Nanobody design against an Hpt domain-containing protein from Alphaproteobacteria

Target sequence: METKAKLRITIDKDLEDIVPGYLENREKDVILLPQAIRENNFDSLKMIGHRMKGSGAGYGFQQISDIGNSIEQAAAIQDLATIRDCLDQLIDYLGKIEVVYE

Starting nanobody (numbered sequentially, not by an antibody scheme): QVQLQESGGGLVQPGGSLRLSCAASGDTSRITTMGWYRQAPGHQRELVAVKGQVSLTKYTESVKGRFTISRDNARKMVYLQMNSLKPEDTAVYYCNANKLEFGDGGYEDYNYWGQGTQVTVSS

Folding the sequences together gives this model.
């Protein structure tokens, strides 16, 4: 049995009421991205990437901002292969984070 | 390939409780959601509850407040705690996992299903 290593993210306790909803929206992005990829909907891909880029770091999720930036840039040049790699990174990241409030 | 194994079904009186468990094995990479569907005889299979990797949670209206889904990503498990059971909850309950894969024509969603576990709420 393989166990993925956890990635602990320490977040200001004042954000405790907000962060679960923020992460839920990123999980919805995981659902939306495959559909946008299948449809070659680069406008949607840019919009999803832009919102991830602009929001992740502010909540303590720098890797979400980095992935979002990569999606936005790849969508601008219609690089679906890079967008697929970014989606893999996002799925992996969300599956291994452990949020701790302090 | 993902294999799903359910357990925890059975016969219970109205008002009773059951806890369903489902274990995923095989290549569990890129499983995005896990959840429970149910099918009563003569009815279409319907969503009961779905859980994402972190916070995403959705319930069909008829089970809100009575059922609770939870997920353990490290153990590749999903659970359904069913309280205040009613005769209309009688059905075969199926574990579901959605996995993302790249195919020849691009990115594809694959839904994997368990064999189902019977839940019977006696009248």
């Amino acid at each position: 049995m393989e166990t993925k290593a956890k990635l602990r993210i320490t977040i200001d306790k004042d954000l405790e009421d907000i962060v679960p909803g923020y992460l839920e929206n990123r999980e919805k992005d995981v659902i939306l991205l495959p559909q946008a990829i299948r449809e070659n909907n680069f406008d949607s891909l840019k919009m999803i990437g832009h919102r991830m880029k602009g929001s992740g770091a502010g909540y303590g999720f720098q890797q979400i901002s980095d992935i979002g930036n990569s999606i936005e840039q790849a969508a601008a040049i219609q690089d679906l292969a890079t967008i697929r790699d970014c989606l893999d990174q996002l799925i992996d990241y969300l599956g291994k984070i452990e949020v701790v409030y302090e | 390939q993902v294999q799903l194994q359910e357990s925890g079904g059975g016969l219970v009186q109205p008002g009773g409780s059951l806890r369903l468990s489902c274990a995923a094995s095989g290549d569990t990479s890129r499983i995005t959601t896990m959840g429970w569907y149910r099918q009563a005889p003569g009815h279409q299979r319907e969503l009961v509850a779905v859980k994402g990797q972190v916070s995403l949670t959705k319930y069909t209206e008829s089970v809100k407040g009575r059922f609770t889904i939870s997920r353990d990503n490290a153990r590749k498990m999903v659970y359904l705690q069913m309280n205040s059971l009613k005769p209309e909850d009688t059905a075969v309950y199926y574990c579901n996992a959605n996995k993302l894969e790249f195919g020849d024509g691009g990115y594809e969603d694959y839904n994997y299903w368990g064999q189902g576990t019977q839940v019977t709420v006696s009248s």

All structures and binding outcomes here come from computation, not from measurement.

1. Leu56Glu with Phe102Pro is predicted to weaken binding relative to the parent, the best design so far (here the starting nanobody). In the parent, Leu56 in CDR2 lies against target Glu24 and Glu27, and Phe102 in CDR3 rests on target Arg84. The variant cannot be placed reliably, so its contacts are unknown. A glutamate beside two others may be repelled, and proline may bend CDR3 unfavorably.

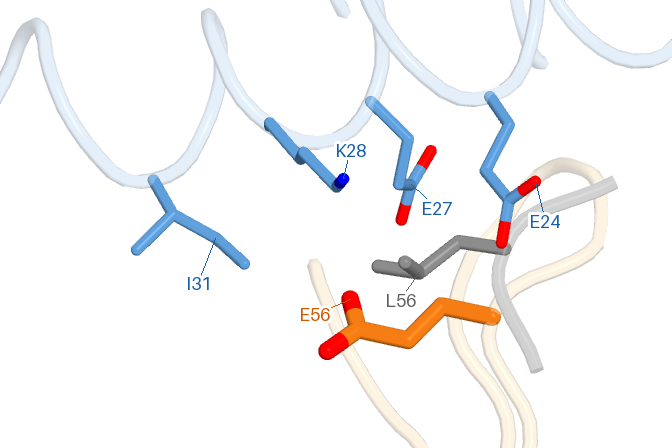
Leu56Glu near target Glu24, Glu27, Lys28 and Ile31, with the old side chain in gray, the new one in orange and target residues in blue. These views use one predicted model apiece and draw its polar contacts as dashes; some don't hold up in repeat predictions, and the text doesn't count them.

2. Gln53Val and Val54Trp together are predicted to destabilize the complex. In the parent, both CDR2 residues hydrogen-bond through their backbones to target Glu27. Gln53 also bonds to the backbone of target Ile91, while Val54 sits among target Leu23, Glu27 and Leu94. No dependable binding mode emerges. Tryptophan may be too large for the valine's place, though its effect is not isolated.

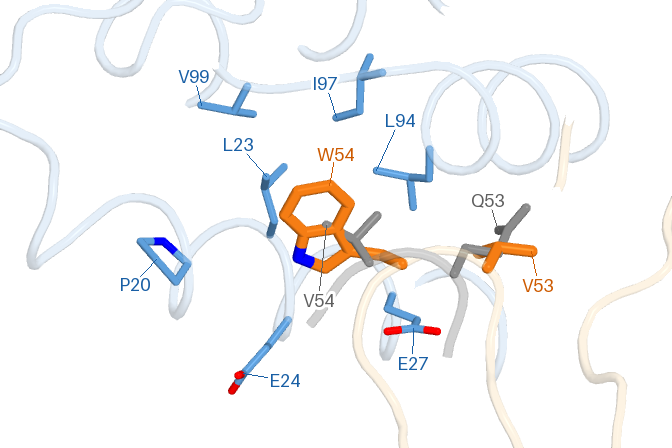
Gln53Val and Val54Trp with target Leu23, Glu27, Leu94 and Ile97.

3. The variant carrying Arg30Tyr and Phe102Ile is predicted to bind worse. It replaces the CDR1 side chain that leans on target Ile91 and the CDR3 ring that meets target Arg84. Its position on the target is uncertain, and either change could be responsible.

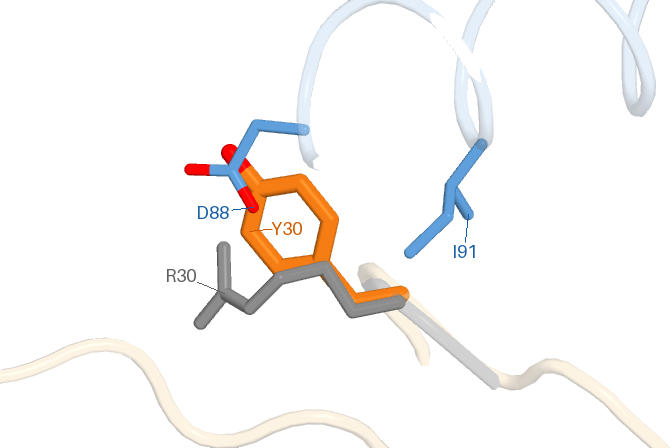
Arg30Tyr, overlaid on the parent's pose, with target Asp88 and Ile91.

4. Arg30Ile alone is predicted to be damaging. The model again gives no clear placement. Isoleucine might seem a natural partner for target Ile91, but arginine offers a longer reach and a positive charge near target Asp88. Both isoleucine and tyrosine give up that charge, which may explain the cost.

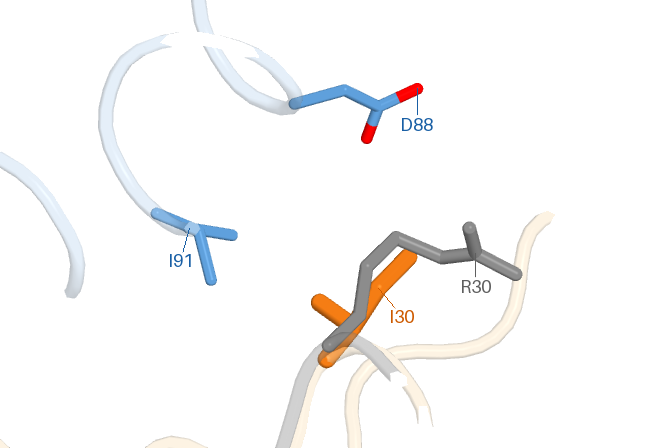
Arg30Ile beside target Asp88 and Ile91.

5. Combining Gly52Leu with Tyr107Asn is predicted to diminish binding. In the parent, Gly52 in CDR2 only grazes target Glu27, whereas Tyr107 in CDR3 spans target Pro34, Arg84 and Leu87. The variant's pose is unresolved. Asparagine probably covers less of that patch than an aromatic ring, and leucine may crowd a turn that relies on glycine.

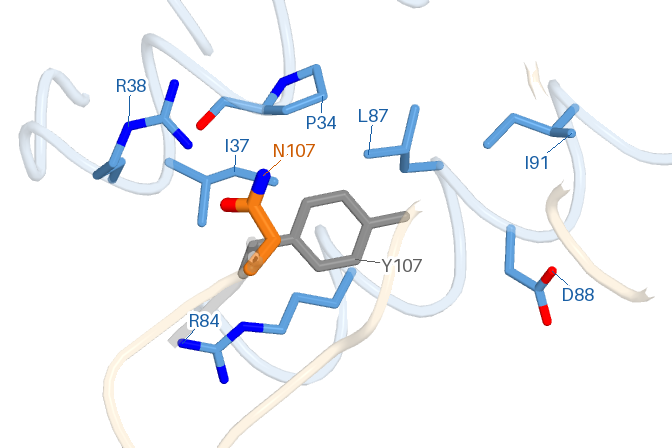
Tyr107Asn among target Pro34, Ile37, Arg38, Arg84 and Leu87.

6. Gln53Lys plus Ser55Thr is predicted to weaken binding. The parent's Ser55 hydrogen-bonds to the backbone of target Pro20 and, through its own backbone, to target Glu27. With no trustworthy pose, the cause is conjecture. Lysine brings a charge up to nonpolar target Ile91 and Leu94, and threonine adds a branch that may not fit this CDR2 turn.

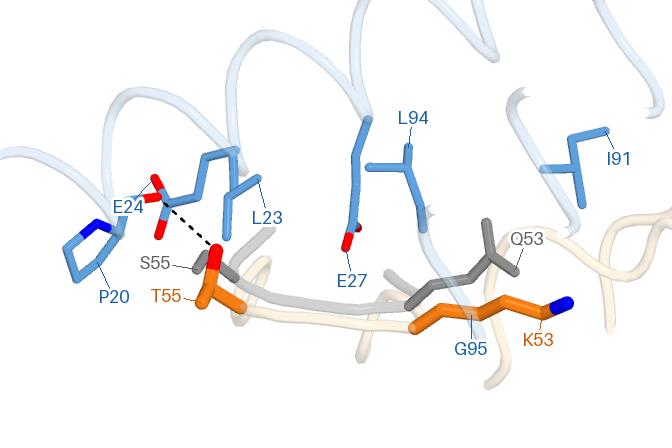
Gln53Lys and Ser55Thr with target Pro20, Glu24, Glu27, Ile91 and Leu94.

7. Ser29Phe is predicted to strengthen binding. Ser29 in CDR1 has no lasting contact with the target, but the phenylalanine lies against target Asp88 and Asp92, which sit a helical turn apart. The gain probably comes from covering more of this helix without giving up an existing contact. This variant becomes the parent.

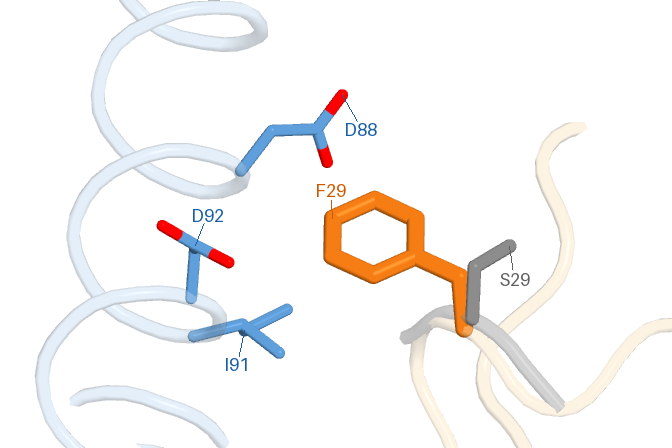
Ser29Phe beside target Asp88, Ile91 and Asp92.

8. Gly52Arg with Tyr107Arg is predicted to destabilize the complex severely. In this parent, Tyr107 touches target Pro34, Ile37, Arg84 and Leu87, and its backbone bonds to target Arg38. The variant has no reliable placement. An arginine between two target arginines is likely to be repelled, and position 52 may again lack room for a side chain.

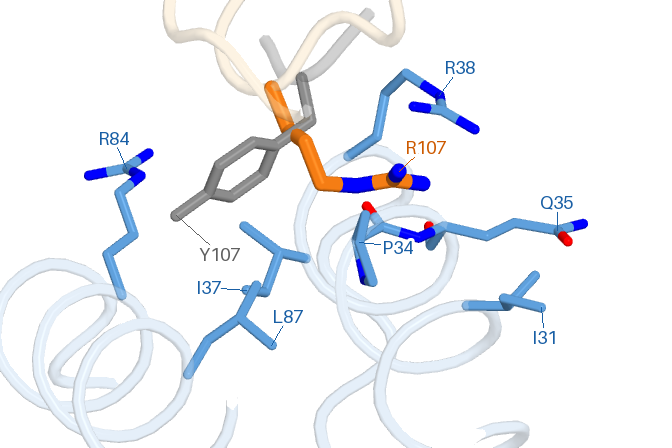
Tyr107Arg, overlaid on the parent's pose, with target Pro34, Ile37, Arg38, Arg84 and Leu87.

9. With Gln53His and Leu56Arg, the nanobody is predicted to bind much worse. Gln53's bond to the backbone of target Ile91 and Leu56's contact with target Glu24 are both at stake, and the model cannot settle on a pose. Arginine looks complementary to target Glu24 and Glu27, but any attraction is not enough to carry this pair.

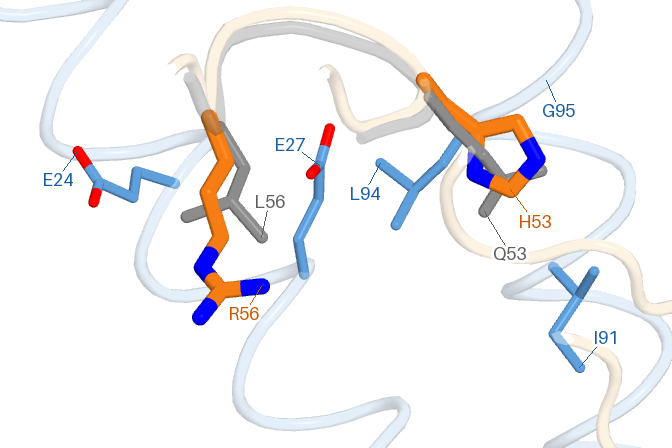
Gln53His and Leu56Arg with target Glu24, Glu27, Ile91 and Leu94.

10. Gln53Leu and Gly106Leu together are predicted to boost binding greatly. Leu53 keeps the backbone bond to target Glu27 and replaces the hydrogen bond to target Ile91 with nonpolar contact, lying against that residue and target Leu94. In CDR3, Leu106 reaches target Arg38, where glycine made no consistent contact. The nanobody's Val54 also shifts from target Leu94 to Ile97, and its Leu56 slips off target Glu24. Both leucines plausibly bury more surface, but their contributions cannot be separated. Both are carried forward.

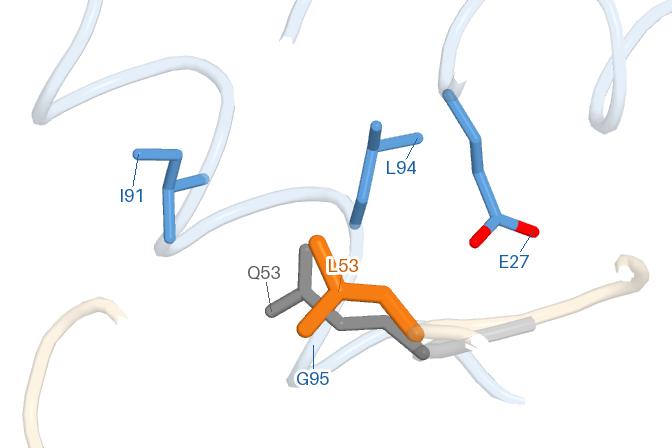
Gln53Leu with target Glu27, Ile91, Leu94 and Gly95.

11. Glu108Ile with Asp109Pro is predicted to be advantageous. Neither original CDR3 residue holds on to the target, and afterward Ile108 only brushes target Arg38 while Pro109 stays clear. The new bonds appear nearby, from the backbone of the nanobody's Gly105 to target Arg84 and from its Tyr107 to that arginine's backbone. This suggests an indirect benefit through the shape or stiffness of the loop. The pair joins the parent.

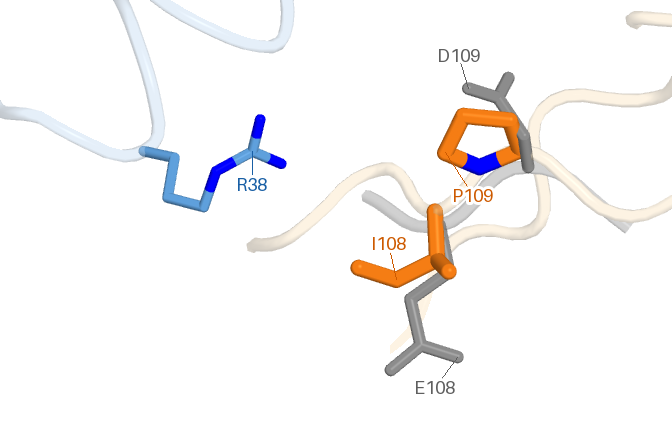
Glu108Ile and Asp109Pro near target Arg38.

12. Phe102Ser is predicted to be tolerated, with essentially no change in binding. Serine gives up the ring's contact with target Arg84, and Tyr107 leaves target Ile37. In exchange, Leu106 and Ile108 engage target Arg38 more fully and Tyr107 reaches target Asp88. CDR3 appears able to compensate, so the ring is dispensable in this background. The parent keeps Phe102.

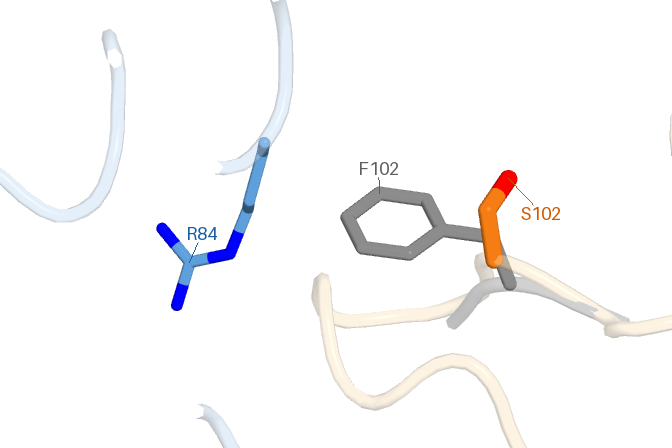
Phe102Ser beside target Arg84.

13. Leu53Phe paired with Leu106Glu is predicted to diminish binding. Phe53 retains the leucine's contacts with target Ile91, Leu94 and Gly95 and also presses on target Glu27, while neighboring Val54 loses its packing against that glutamate. Glu106 still touches target Arg38 but forms no salt bridge. The ring may crowd CDR2, or the glutamate may bring a charge to the interface without a compensating bond.

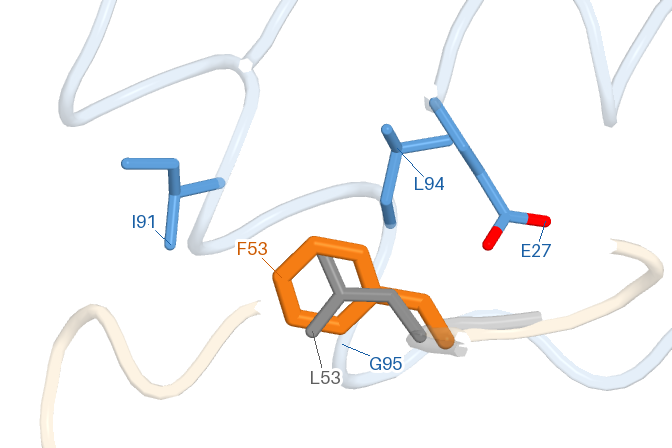
Leu53Phe with target Glu27, Ile91, Leu94 and Gly95.

14. Val54Arg is predicted to be highly damaging. Arginine keeps the valine's contacts with target Leu23, Glu27 and Ile97, adds target Leu94, and hydrogen-bonds to the backbones of target Leu94 and Ile97. These added contacts do not account for the loss. A likely explanation is that this largely nonpolar site suits a compact side chain and makes a bulky, charged one costly to bury.

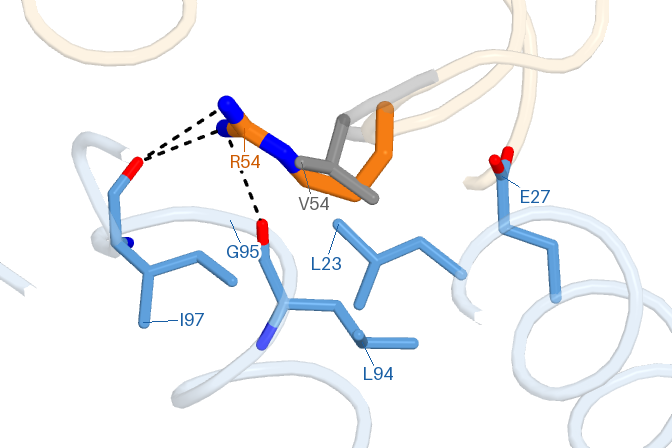
Val54Arg among target Leu23, Glu27, Leu94 and Ile97.

15. The Val54Tyr and Tyr107Lys variant is predicted to bind far worse. Tyr54 extends to target Val99 and bonds to its backbone, but Lys107 retains none of the tyrosine's contacts with target Pro34, Ile37, Arg38, Arg84 and Leu87. Elsewhere, Phe29 comes away from target Ile91 and Asp92, and Ser55 from target Pro20. Losing the CDR3 anchor probably matters, and a large ring at 54 may also displace the nanobody.

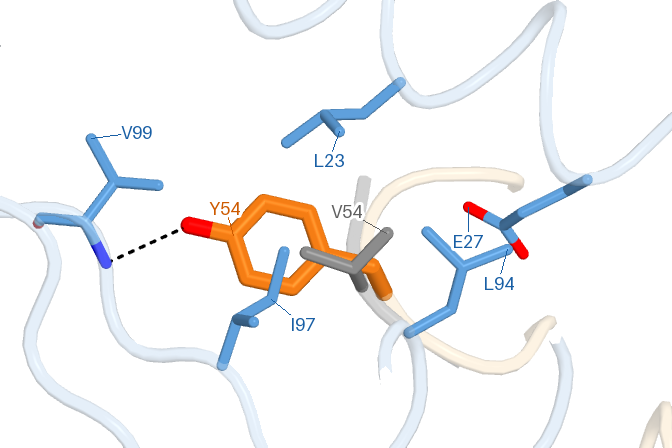
Val54Tyr with target Leu23, Glu27, Ile97 and Val99.

16. Ser55Arg with Phe102Tyr is predicted to weaken binding sharply. Arg55 keeps the serine's contact with target Pro20 and its backbone bond to target Glu27, but finds no salt bridge with the nearby glutamates. Tyr102 adds a hydrogen bond to target Arg84. Meanwhile Phe29 loses target Ile91, and Val54 moves from target Ile97 to Leu94. The larger residue at 55 may unseat CDR2, though the contacts do not establish this.

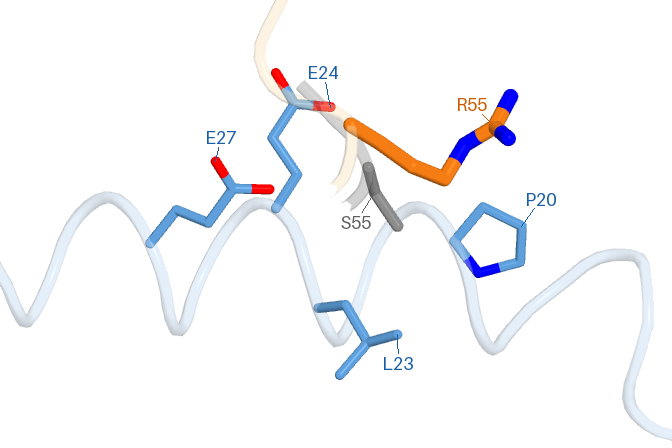
Ser55Arg with target Pro20, Leu23, Glu24 and Glu27.

17. Together, Leu56His and Phe102Tyr are predicted to destabilize the complex. Both keep the parent's contacts and add a hydrogen bond, His56 to target Glu24 and Tyr102 to target Arg84. The contacts therefore leave the result unexplained. Such bonds may be worth little when the same groups could bond to water instead.

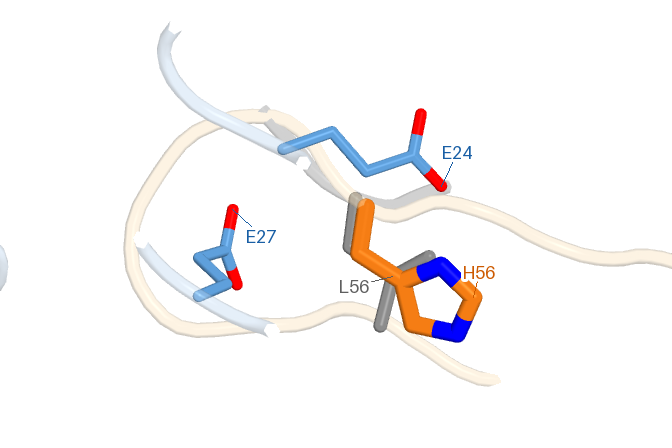
Leu56His beside target Glu24 and Glu27.

18. Gly52Pro is predicted to diminish binding substantially. Proline, like glycine, only skims target Glu27, but the surrounding interface shifts. Phe29 loses target Ile91 and Asp92, Ser55 leaves target Pro20 and gains a bond to target Glu27, and Val54 picks up target Leu94. Given the leucine and arginine variants as well, CDR2 probably needs glycine's small size or backbone freedom here.

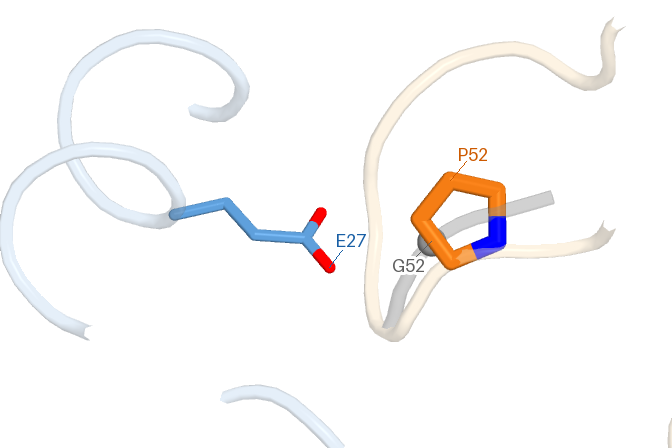
Gly52Pro near target Glu27.

The best design overall is variant 11, which carries Ser29Phe, Gln53Leu, Gly106Leu, Glu108Ile and Asp109Pro. It is predicted to bind far better than the starting nanobody, and its interface is modelled with confidence.

Final sequence: QVQLQESGGGLVQPGGSLRLSCAASGDTFRITTMGWYRQAPGHQRELVAVKGLVSLTKYTESVKGRFTISRDNARKMVYLQMNSLKPEDTAVYYCNANKLEFGDGLYIPYNYWGQGTQVTVSS

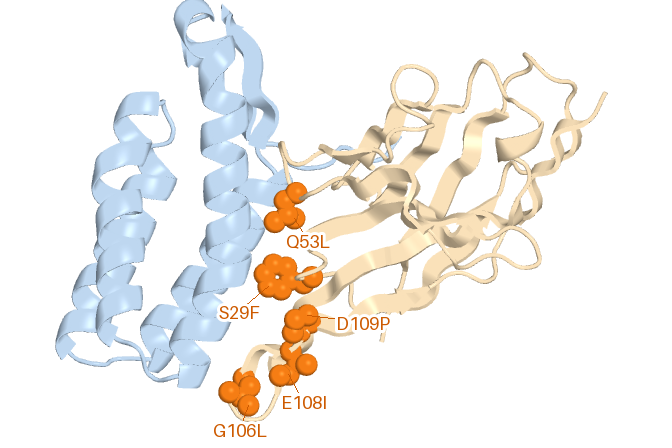
The final complex, with the target in pale blue, the nanobody in pale orange and side chains that differ from the start as orange spheres.

The predictions favor a binder that covers the target's helical face with all three CDRs. In CDR2, the backbone of residues 53 to 56 hydrogen-bonds to target Glu27, and Gly52 appears to make that arrangement possible. The preferred side chains are modest in size: Leu53 against target Ile91 and Leu94, Val54 against target Leu23 and Ile97, Ser55 by target Pro20 and Leu56 by target Glu24.

In CDR1, they favor an aromatic ring at 29 across target Asp88, Ile91 and Asp92, and arginine at 30, which forms a salt bridge with target Asp88 in the final model. In CDR3, Tyr107 appears to be the anchor, spanning target Pro34, Ile37, Arg84 and Leu87, although it is never changed alone. Leu106 against target Arg38 and the Ile108 and Pro109 pair belong to the favored loop, while position 102 can do without its ring.

The predictions argue against replacing Gly52 or Arg30, putting bulky or charged residues at 54, and exchanging Tyr107 for a polar or positive side chain. They also give little support to adding charges or hydrogen bonds simply because a target partner is nearby. What they favor is nonpolar coverage of the helices, with the CDR2 backbone bonds to target Glu27 kept intact.